Fitting a helical minibinder to an ABM domain

The site posed a mixed chemical problem: a binder had to cover greasy side chains between the target's helices and strands while accommodating a polar, largely acidic rim. Burying hydrocarbon is generally favorable, but stripping water from a polar group is costly unless it finds a new partner.

The target was an ABM domain-containing protein from Verrucomicrobiales: MVFVNLQLRIKKGLESEFIEELNVLLKETRAYEGCHAVYFIQNQDDPSNLEFCSKWDSRQHYENYLQWRIDSGILEDVSNRYGDGDPVWRYFDLVSEF

The starting minibinder had 70 residues: SEIAAIKAKIKALKKKARKLKRKMKKMKRKGEKGWLYYFLKAALRILKRQIRELRKELRKLKREQRRRSN

The two are predicted to dock like this:
């Protein structure tokens, strides 16, 4: 079981539109094989910083999902419209859940 | 065979990694280092990790084959 965090920076002023569009896409993410949870979160002190936190059966399951998105071309389109900084991935073992 | 299947997977992944590297190099020369560049960099890292894991599996299977042949 792996917990994946993807940190993004969005062009100022486009955060609400980005959230609405991504909410549609994240339904597909939640339904992808090996996905158990997806949290789409926004930094309260820096609203242009948005992040995904997701729980997967394994790192391989997340990597299959990410490769599928890259191959689809959707990330190029979204990147061009909203992206402003460097995406950052972090991968965690799920040590405990209460 | 299981060894042959793993070798084929490694070859296919290396081909995909070479294609990604060429695309990223072209994007870098053009100054196109937005989100897509970093998503492709993440994909390349994933491919490299997959190749590493398959190579470890291949070495393990070759050791087992030698033991059975003795």
């Amino acid at each position: 079981m792996v917990f994946v965090n993807l940190q993004l920076r969005i062009k100022k002023g486009l955060e609400s539109e980005f959230i609405e569009e991504l909410n549609v896409l994240l339904k597909e993410t939640r339904a992808y094989e090996g996905c158990h949870a997806v949290y789409f979160i926004q930094n309260q002190d820096d609203p242009s910083n948005l992040e995904f936190c997701s729980k997967w059966d394994s790192r391989q399951h997340y990597e299959n999902y990410l490769q599928w998105r890259i191959d689809s071309g959707i990330l190029e389109d979204v990147s061009n419209r909203y992206g402003d900084g460097d995406p950052v991935w972090r991968y965690f073992d799920l040590v405990s859940e209460f | 065979s299981e060894i042959a299947a793993i070798k084929a997977k490694i070859k296919a992944l290396k081909k995909k990694a070479r294609k990604l590297k060429r695309k990223m190099k072209k994007m870098k020369r053009k100054g196109e280092k937005g989100w897509l560049y970093y998503f492709l960099k993440a994909a390349l890292r994933i491919l490299k990790r997959q190749i590493r894991e398959l190579r470890k599996e291949l070495r393990k299977l070759k050791r087992e084959q030698r033991r059975r042949s003795n």

Nobody measured binding here, and every structure and outcome came from computational prediction.

The binder's second helix made most of the initial contacts. Its Trp35 and Phe39 faced hydrophobic target residues, including Leu8, Leu75 and Trp89, while its Arg49 formed a salt bridge with the target's Glu63. Each variant was compared with its parent, the best design up to that point.

Ala43→Arg came first, and predicted binding stayed put. The binder's small alanine had rested against the target's Ile70. With arginine there, the complex could not be placed reliably, so the tie was weak evidence that a long, charged side chain fitted. The change was not kept.

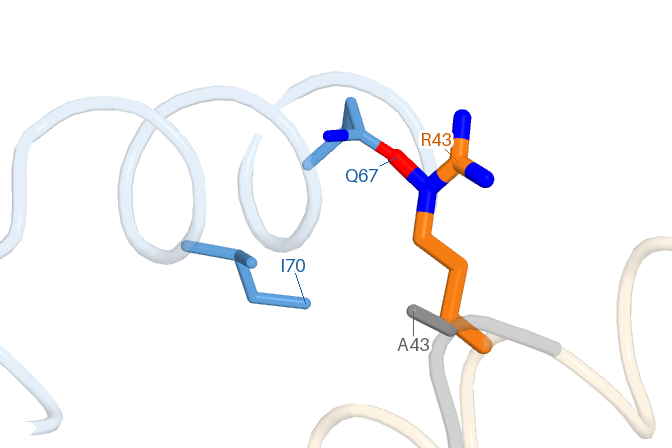
Ala43→Arg near target Gln67 and Ile70, with the old side chain gray, the new one orange and target residues blue. Dashes in these pictures mark polar contacts in a single prediction; the text follows the consensus of the predictions, so the two can differ.

Ile46→Val with Arg49→Lys left the binder about equally potent in the model. Valine still touched the target's Glu63, and lysine preserved both the salt bridge to it and a hydrogen bond to target Gln60. These conservative replacements apparently did the same jobs, and the parent stayed.

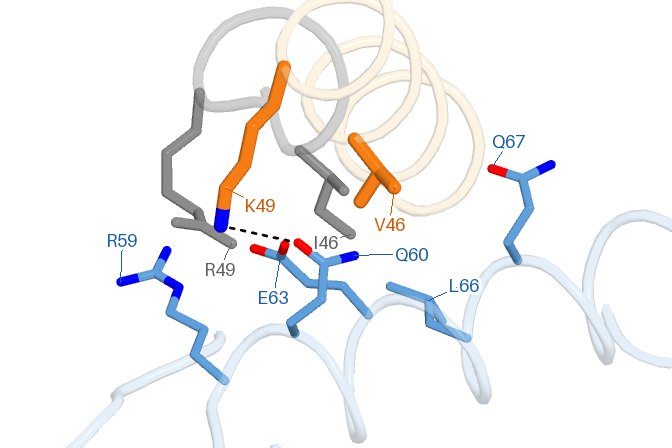
Ile46→Val and Arg49→Lys near target Arg59, Gln60 and Glu63.

With Arg49→Ile, predicted binding held steady, and the parent was retained. Isoleucine gave up the bonds to target Gln60 and Glu63, but also removed a positive charge near target Arg59. Lost attraction and relieved repulsion may have cancelled, or these contacts may have been worth little.

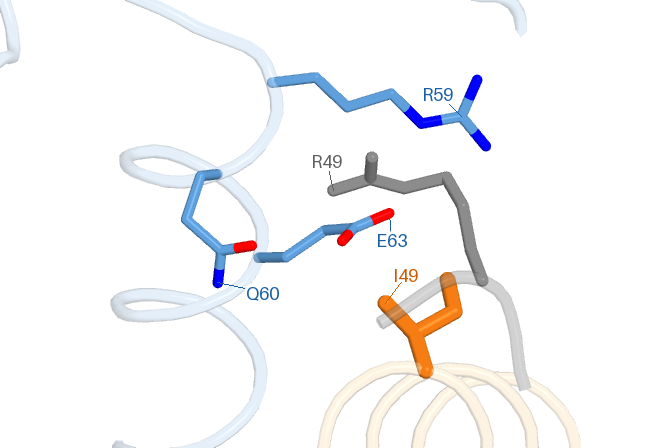
Arg49→Ile near target Arg59, Gln60 and Glu63.

Leu36→Tyr strengthened predicted binding. Leucine had lain against the target's Glu76, whereas tyrosine reached Leu75 as well. The broader ring probably covered more of that target helix, and this variant became the parent.

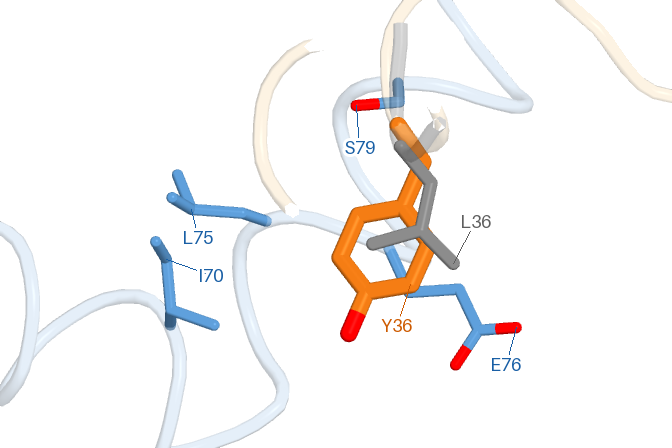
Leu36→Tyr near target Leu75 and Glu76.

As I read the prediction, Leu47→Ile was a non-event for binding. Leucine only grazed the target's Gln67, and isoleucine made no lasting contact, so little seemed to be at stake. The parent kept its leucine.

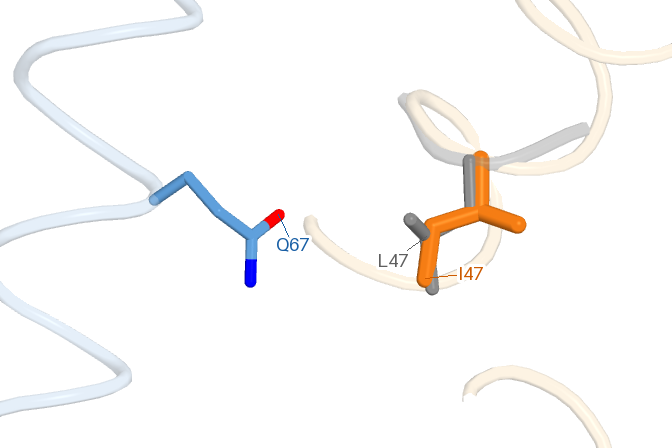
Leu47→Ile near target Gln67.

Given Ala43→Pro and Arg49→His, the complex was expected to be less stable. The parent's contacts at these positions were with target Ile70 and Glu63, but the variant had no dependable binding geometry. Proline disrupts helical hydrogen bonding, making it a plausible culprit, although it was not tested alone. Both changes were dropped.

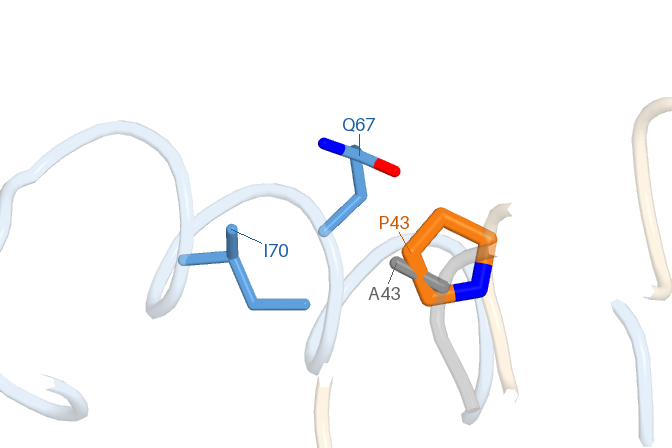
Ala43→Pro near target Gln67 and Ile70.

For Phe39→Tyr with Gln50→Val, predicted binding went down, and neither was kept. The binder's phenylalanine had nestled against target Leu75 and Trp89, while its glutamine only brushed Gln60. The variant's placement was uncertain. Position 39 was the likelier source of trouble, but this pair could not establish that.

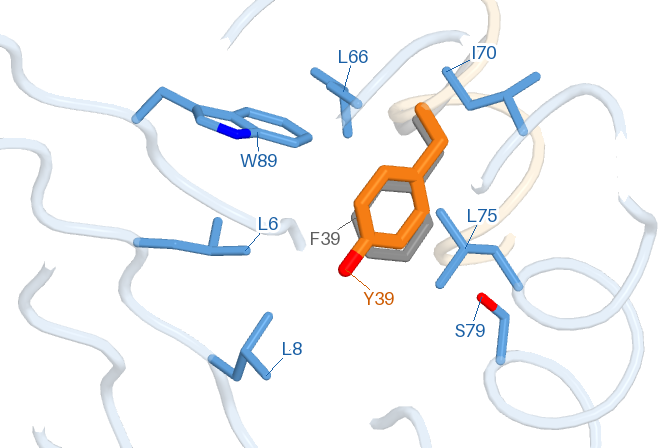
Phe39→Tyr near target Leu75 and Trp89.

Ala42→Gly with Arg49→Tyr appeared to make the binder less potent in the model, which found no convincing arrangement. Glycine removed the methyl group that had met target Trp89 and tends to loosen helices, while tyrosine could not supply a salt bridge to Glu63. Either might have mattered, and both were discarded.

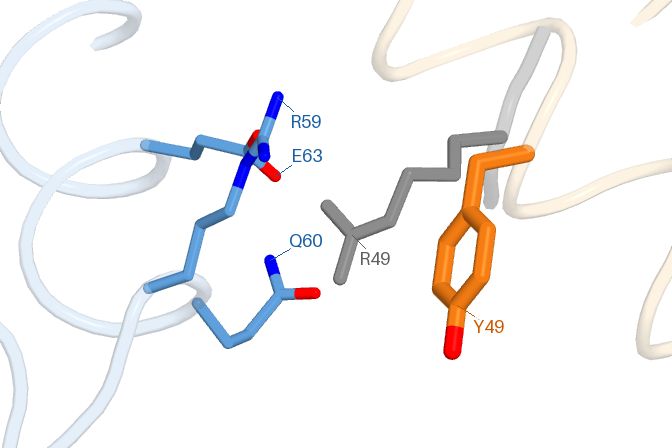
Arg49→Tyr near target Arg59, Gln60 and Glu63.

With Leu47→Gln, computed binding was essentially level. Glutamine turned a glancing contact with target Gln67 into a hydrogen bond, while the binder's Ala43 lost touch with Ile70. A bond at the rim competes with water and may have brought little net benefit. The parent stood.

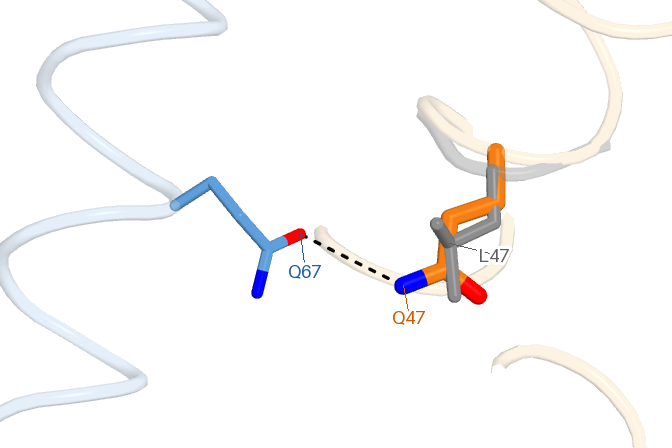
Leu47→Gln near target Gln67.

Tyr36→Phe, Ala42→Glu and Leu47→Trp together left predicted binding unchanged. Phe36 kept the contacts with target Leu75 and Glu76 and added a backbone hydrogen bond to Ser79. Glu42 reached target Leu66, Trp89 and Tyr91, hydrogen-bonding to the last, and Trp47 bonded to Gln67. Losses elsewhere, including the salt bridge from binder Lys16 to target Asp71, may have offset these additions. None was carried forward.

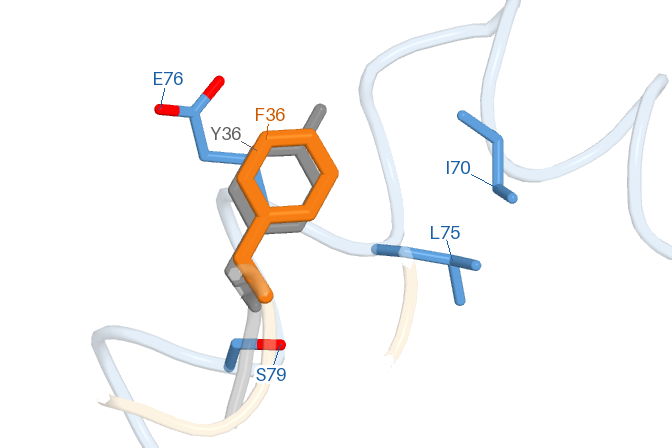
Tyr36→Phe near target Leu75, Glu76 and Ser79.

Phe39→Tyr on its own was, by my reading, a predicted loss for binding and was not kept. The contacts with target Leu75 and Trp89 gave way to an uncertain complex. Since tyrosine differs only by a hydroxyl, this hydrophobic pocket probably lacked either room or a partner for that group.

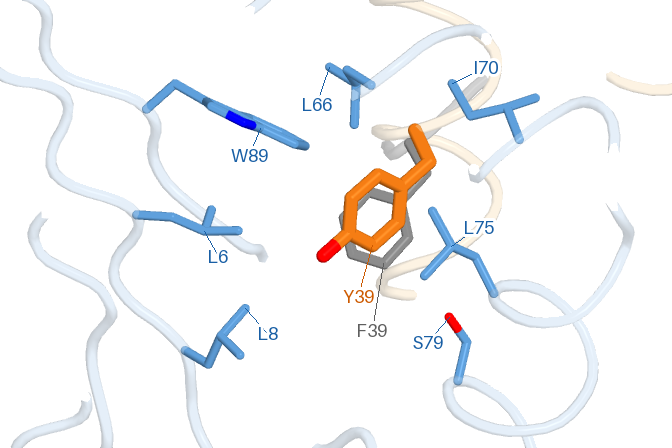
Phe39→Tyr near target Leu6, Leu8, Leu75 and Trp89.

Once the binder acquired Trp35→Met, the complex was predicted to be more stable. Methionine kept contact with target Leu8, Ser79, Gly83 and Pro87 but relinquished Ile10 and Phe18. The binder's Phe39 now reached target Leu6, although other contacts disappeared, including its Tyr38 hydrogen bond to Asp86. A slimmer, flexible side chain may have let the helix settle better. This became the parent.

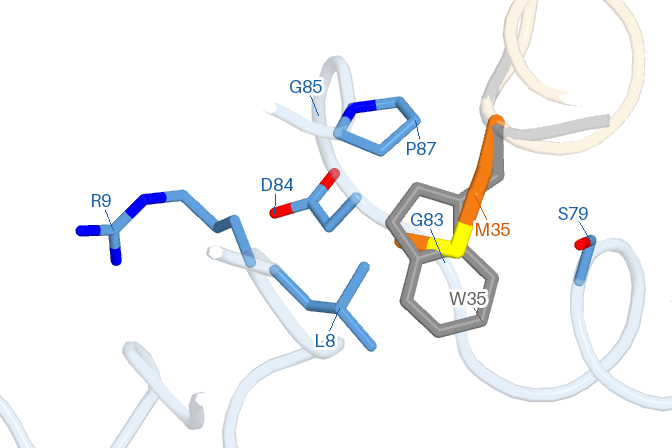
Trp35→Met near target Leu8, Ser79, Gly83 and Pro87.

For Phe39→Tyr, Leu40→Asn and Ala43→Ser, predicted binding fell sharply. Tyr39 stayed in the pocket but exchanged target Leu6 for Pro87. Asn40 skimmed Ile70 as leucine had, Ser43 hydrogen-bonded to Gln67, and the binder's Lys23 lost its salt bridge to target Glu76. The result fitted the earlier cost of tyrosine, though the other changes may have deepened it. All were rejected.

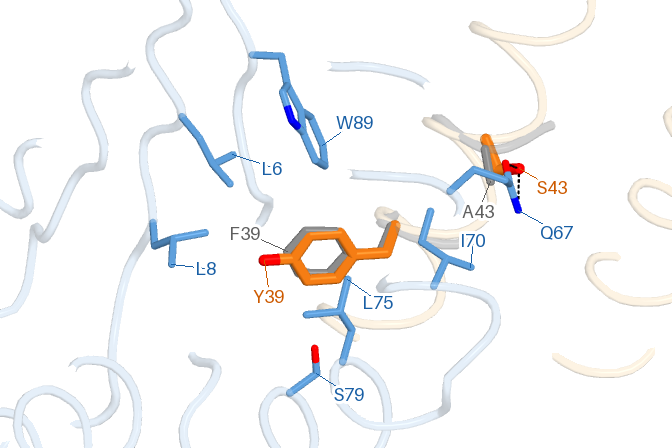
Phe39→Tyr and Ala43→Ser near target Leu6, Gln67, Leu75 and Trp89.

Lys16→Gln, Tyr36→Leu and Ala42→Ile made the modelled binder far less potent, with no trustworthy placement. The set removed the first helix's charge pairing with target Asp71, undid the favorable ring at position 36, and put a branched side chain where alanine had met Trp89. Their separate costs were unknown, and the parent remained.

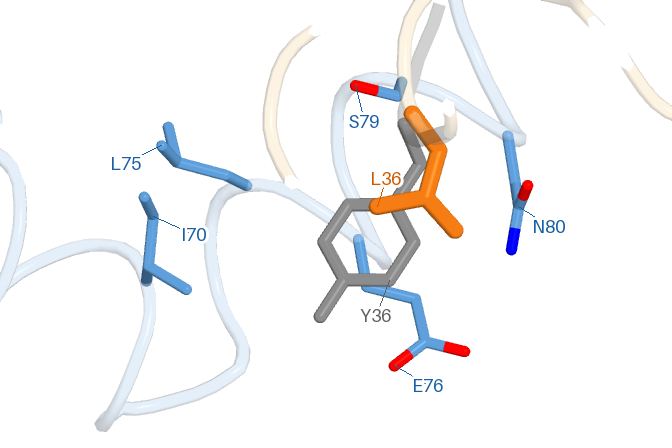
Tyr36→Leu near target Leu75 and Glu76.

With Lys19→Arg and Ile46→Asn, predicted binding improved, and both entered the parent. Position 19, in the first helix, made no persistent target contact before or after. Asn46 lay against target Glu63 as isoleucine had, while binder Leu40 and Gln50 gained contacts with Ile70 and Gln60, respectively. An amide may suit that acidic neighbor better, but neither change could be credited separately.

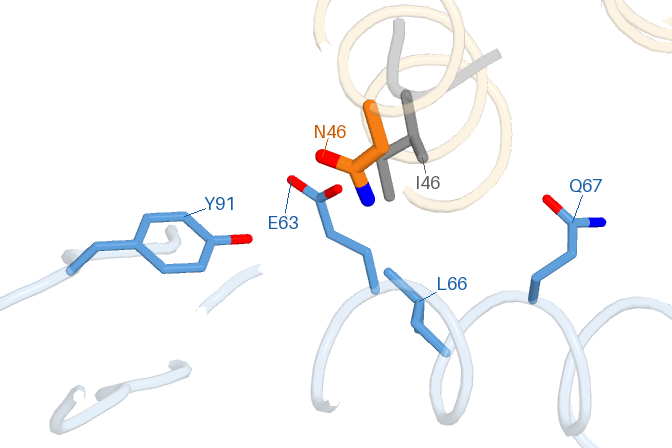
Ile46→Asn near target Glu63, Leu66 and Gln67.

Lys16→Thr, Tyr38→Gln and Gln50→Lys strengthened computed binding and were all adopted. Lys16 had by then only grazed target Gln67 and Asp71, and threonine just brushed Gln67. Gln38 kept tyrosine's contacts with Asp86 and Pro87 in the target loop. Lys50 stayed against Gln60 but lacked glutamine's hydrogen bond to Glu63, and binder Met35 lost contact with Pro87. These contacts did not explain the gain.

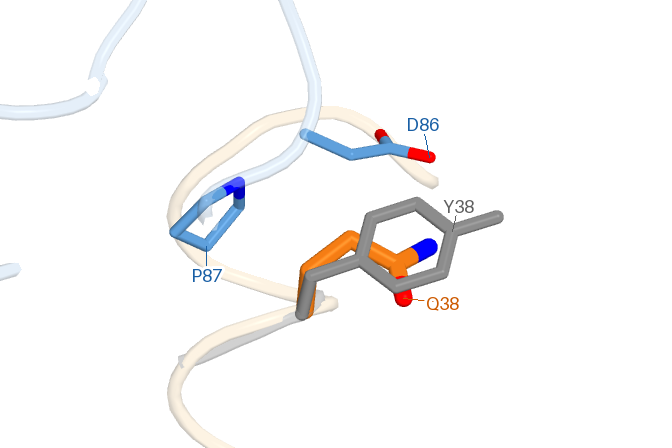
Tyr38→Gln near target Asp86 and Pro87.

Lys30→Ala struck me as making no difference to predicted binding. Neither side chain engaged the target from this position in the first helix, which probably explained the tie. The change was not kept.

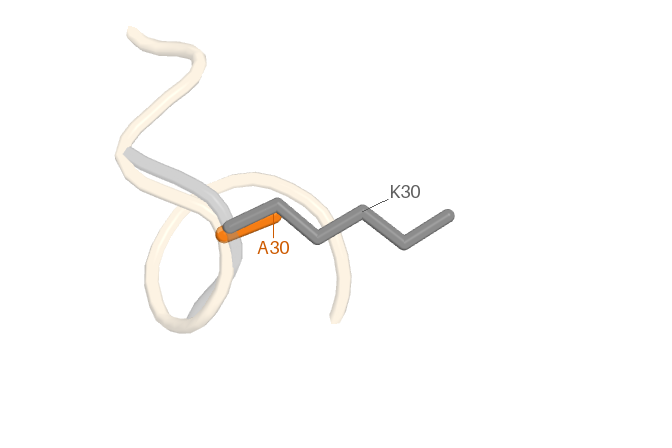
Lys30→Ala, with no target residue close enough to be drawn.

The best design carried Lys16→Thr, Lys19→Arg, Trp35→Met, Leu36→Tyr, Tyr38→Gln, Ile46→Asn and Gln50→Lys. It was predicted to bind far better than the start, with a confidently modelled interface.

Its sequence was: SEIAAIKAKIKALKKTARRLKRKMKKMKRKGEKGMYYQFLKAALRNLKRKIRELRKELRKLKREQRRRSN

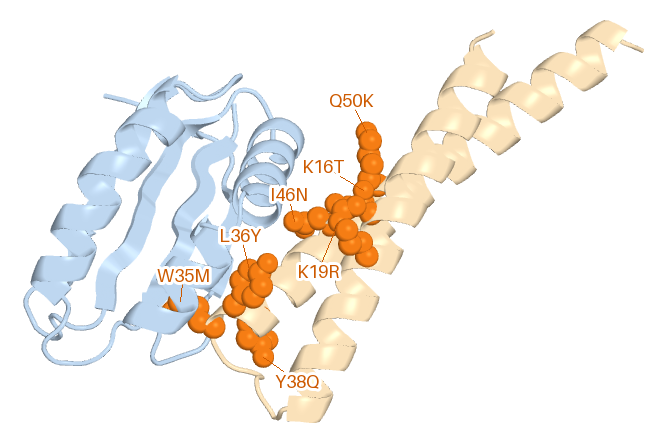
The final complex, with the target pale blue, the binder pale orange and side chains that differ from the start as orange spheres.

For this target, the predictions favored a hydrophobic core on the binder's second helix. Phe39 sat at its center, among target Leu6, Leu8, Leu66, Leu75, Pro87 and Trp89. Beside it, flexible methionine was preferred to tryptophan at position 35, and an aromatic ring at 36 suited target Leu75 and Glu76. Binder Leu40 and Ala42 completed the patch against Ile70 and Trp89.

Around that core, the predictions accommodated polar binder residues: Gln38 by target Asp86, Asn46 by Glu63 and Lys50 by Gln60, though each arrived with other changes. Binder Lys23 and Arg49 paired with target Glu76 and Glu63, but the Arg49 bridge was dispensable when tested, and new hydrogen bonds at position 47 brought no evident gain. The clearest thing to avoid was tyrosine at 39. Proline at 43 and glycine or isoleucine at 42 also deserved caution, although they were seen only in unfavorable combinations.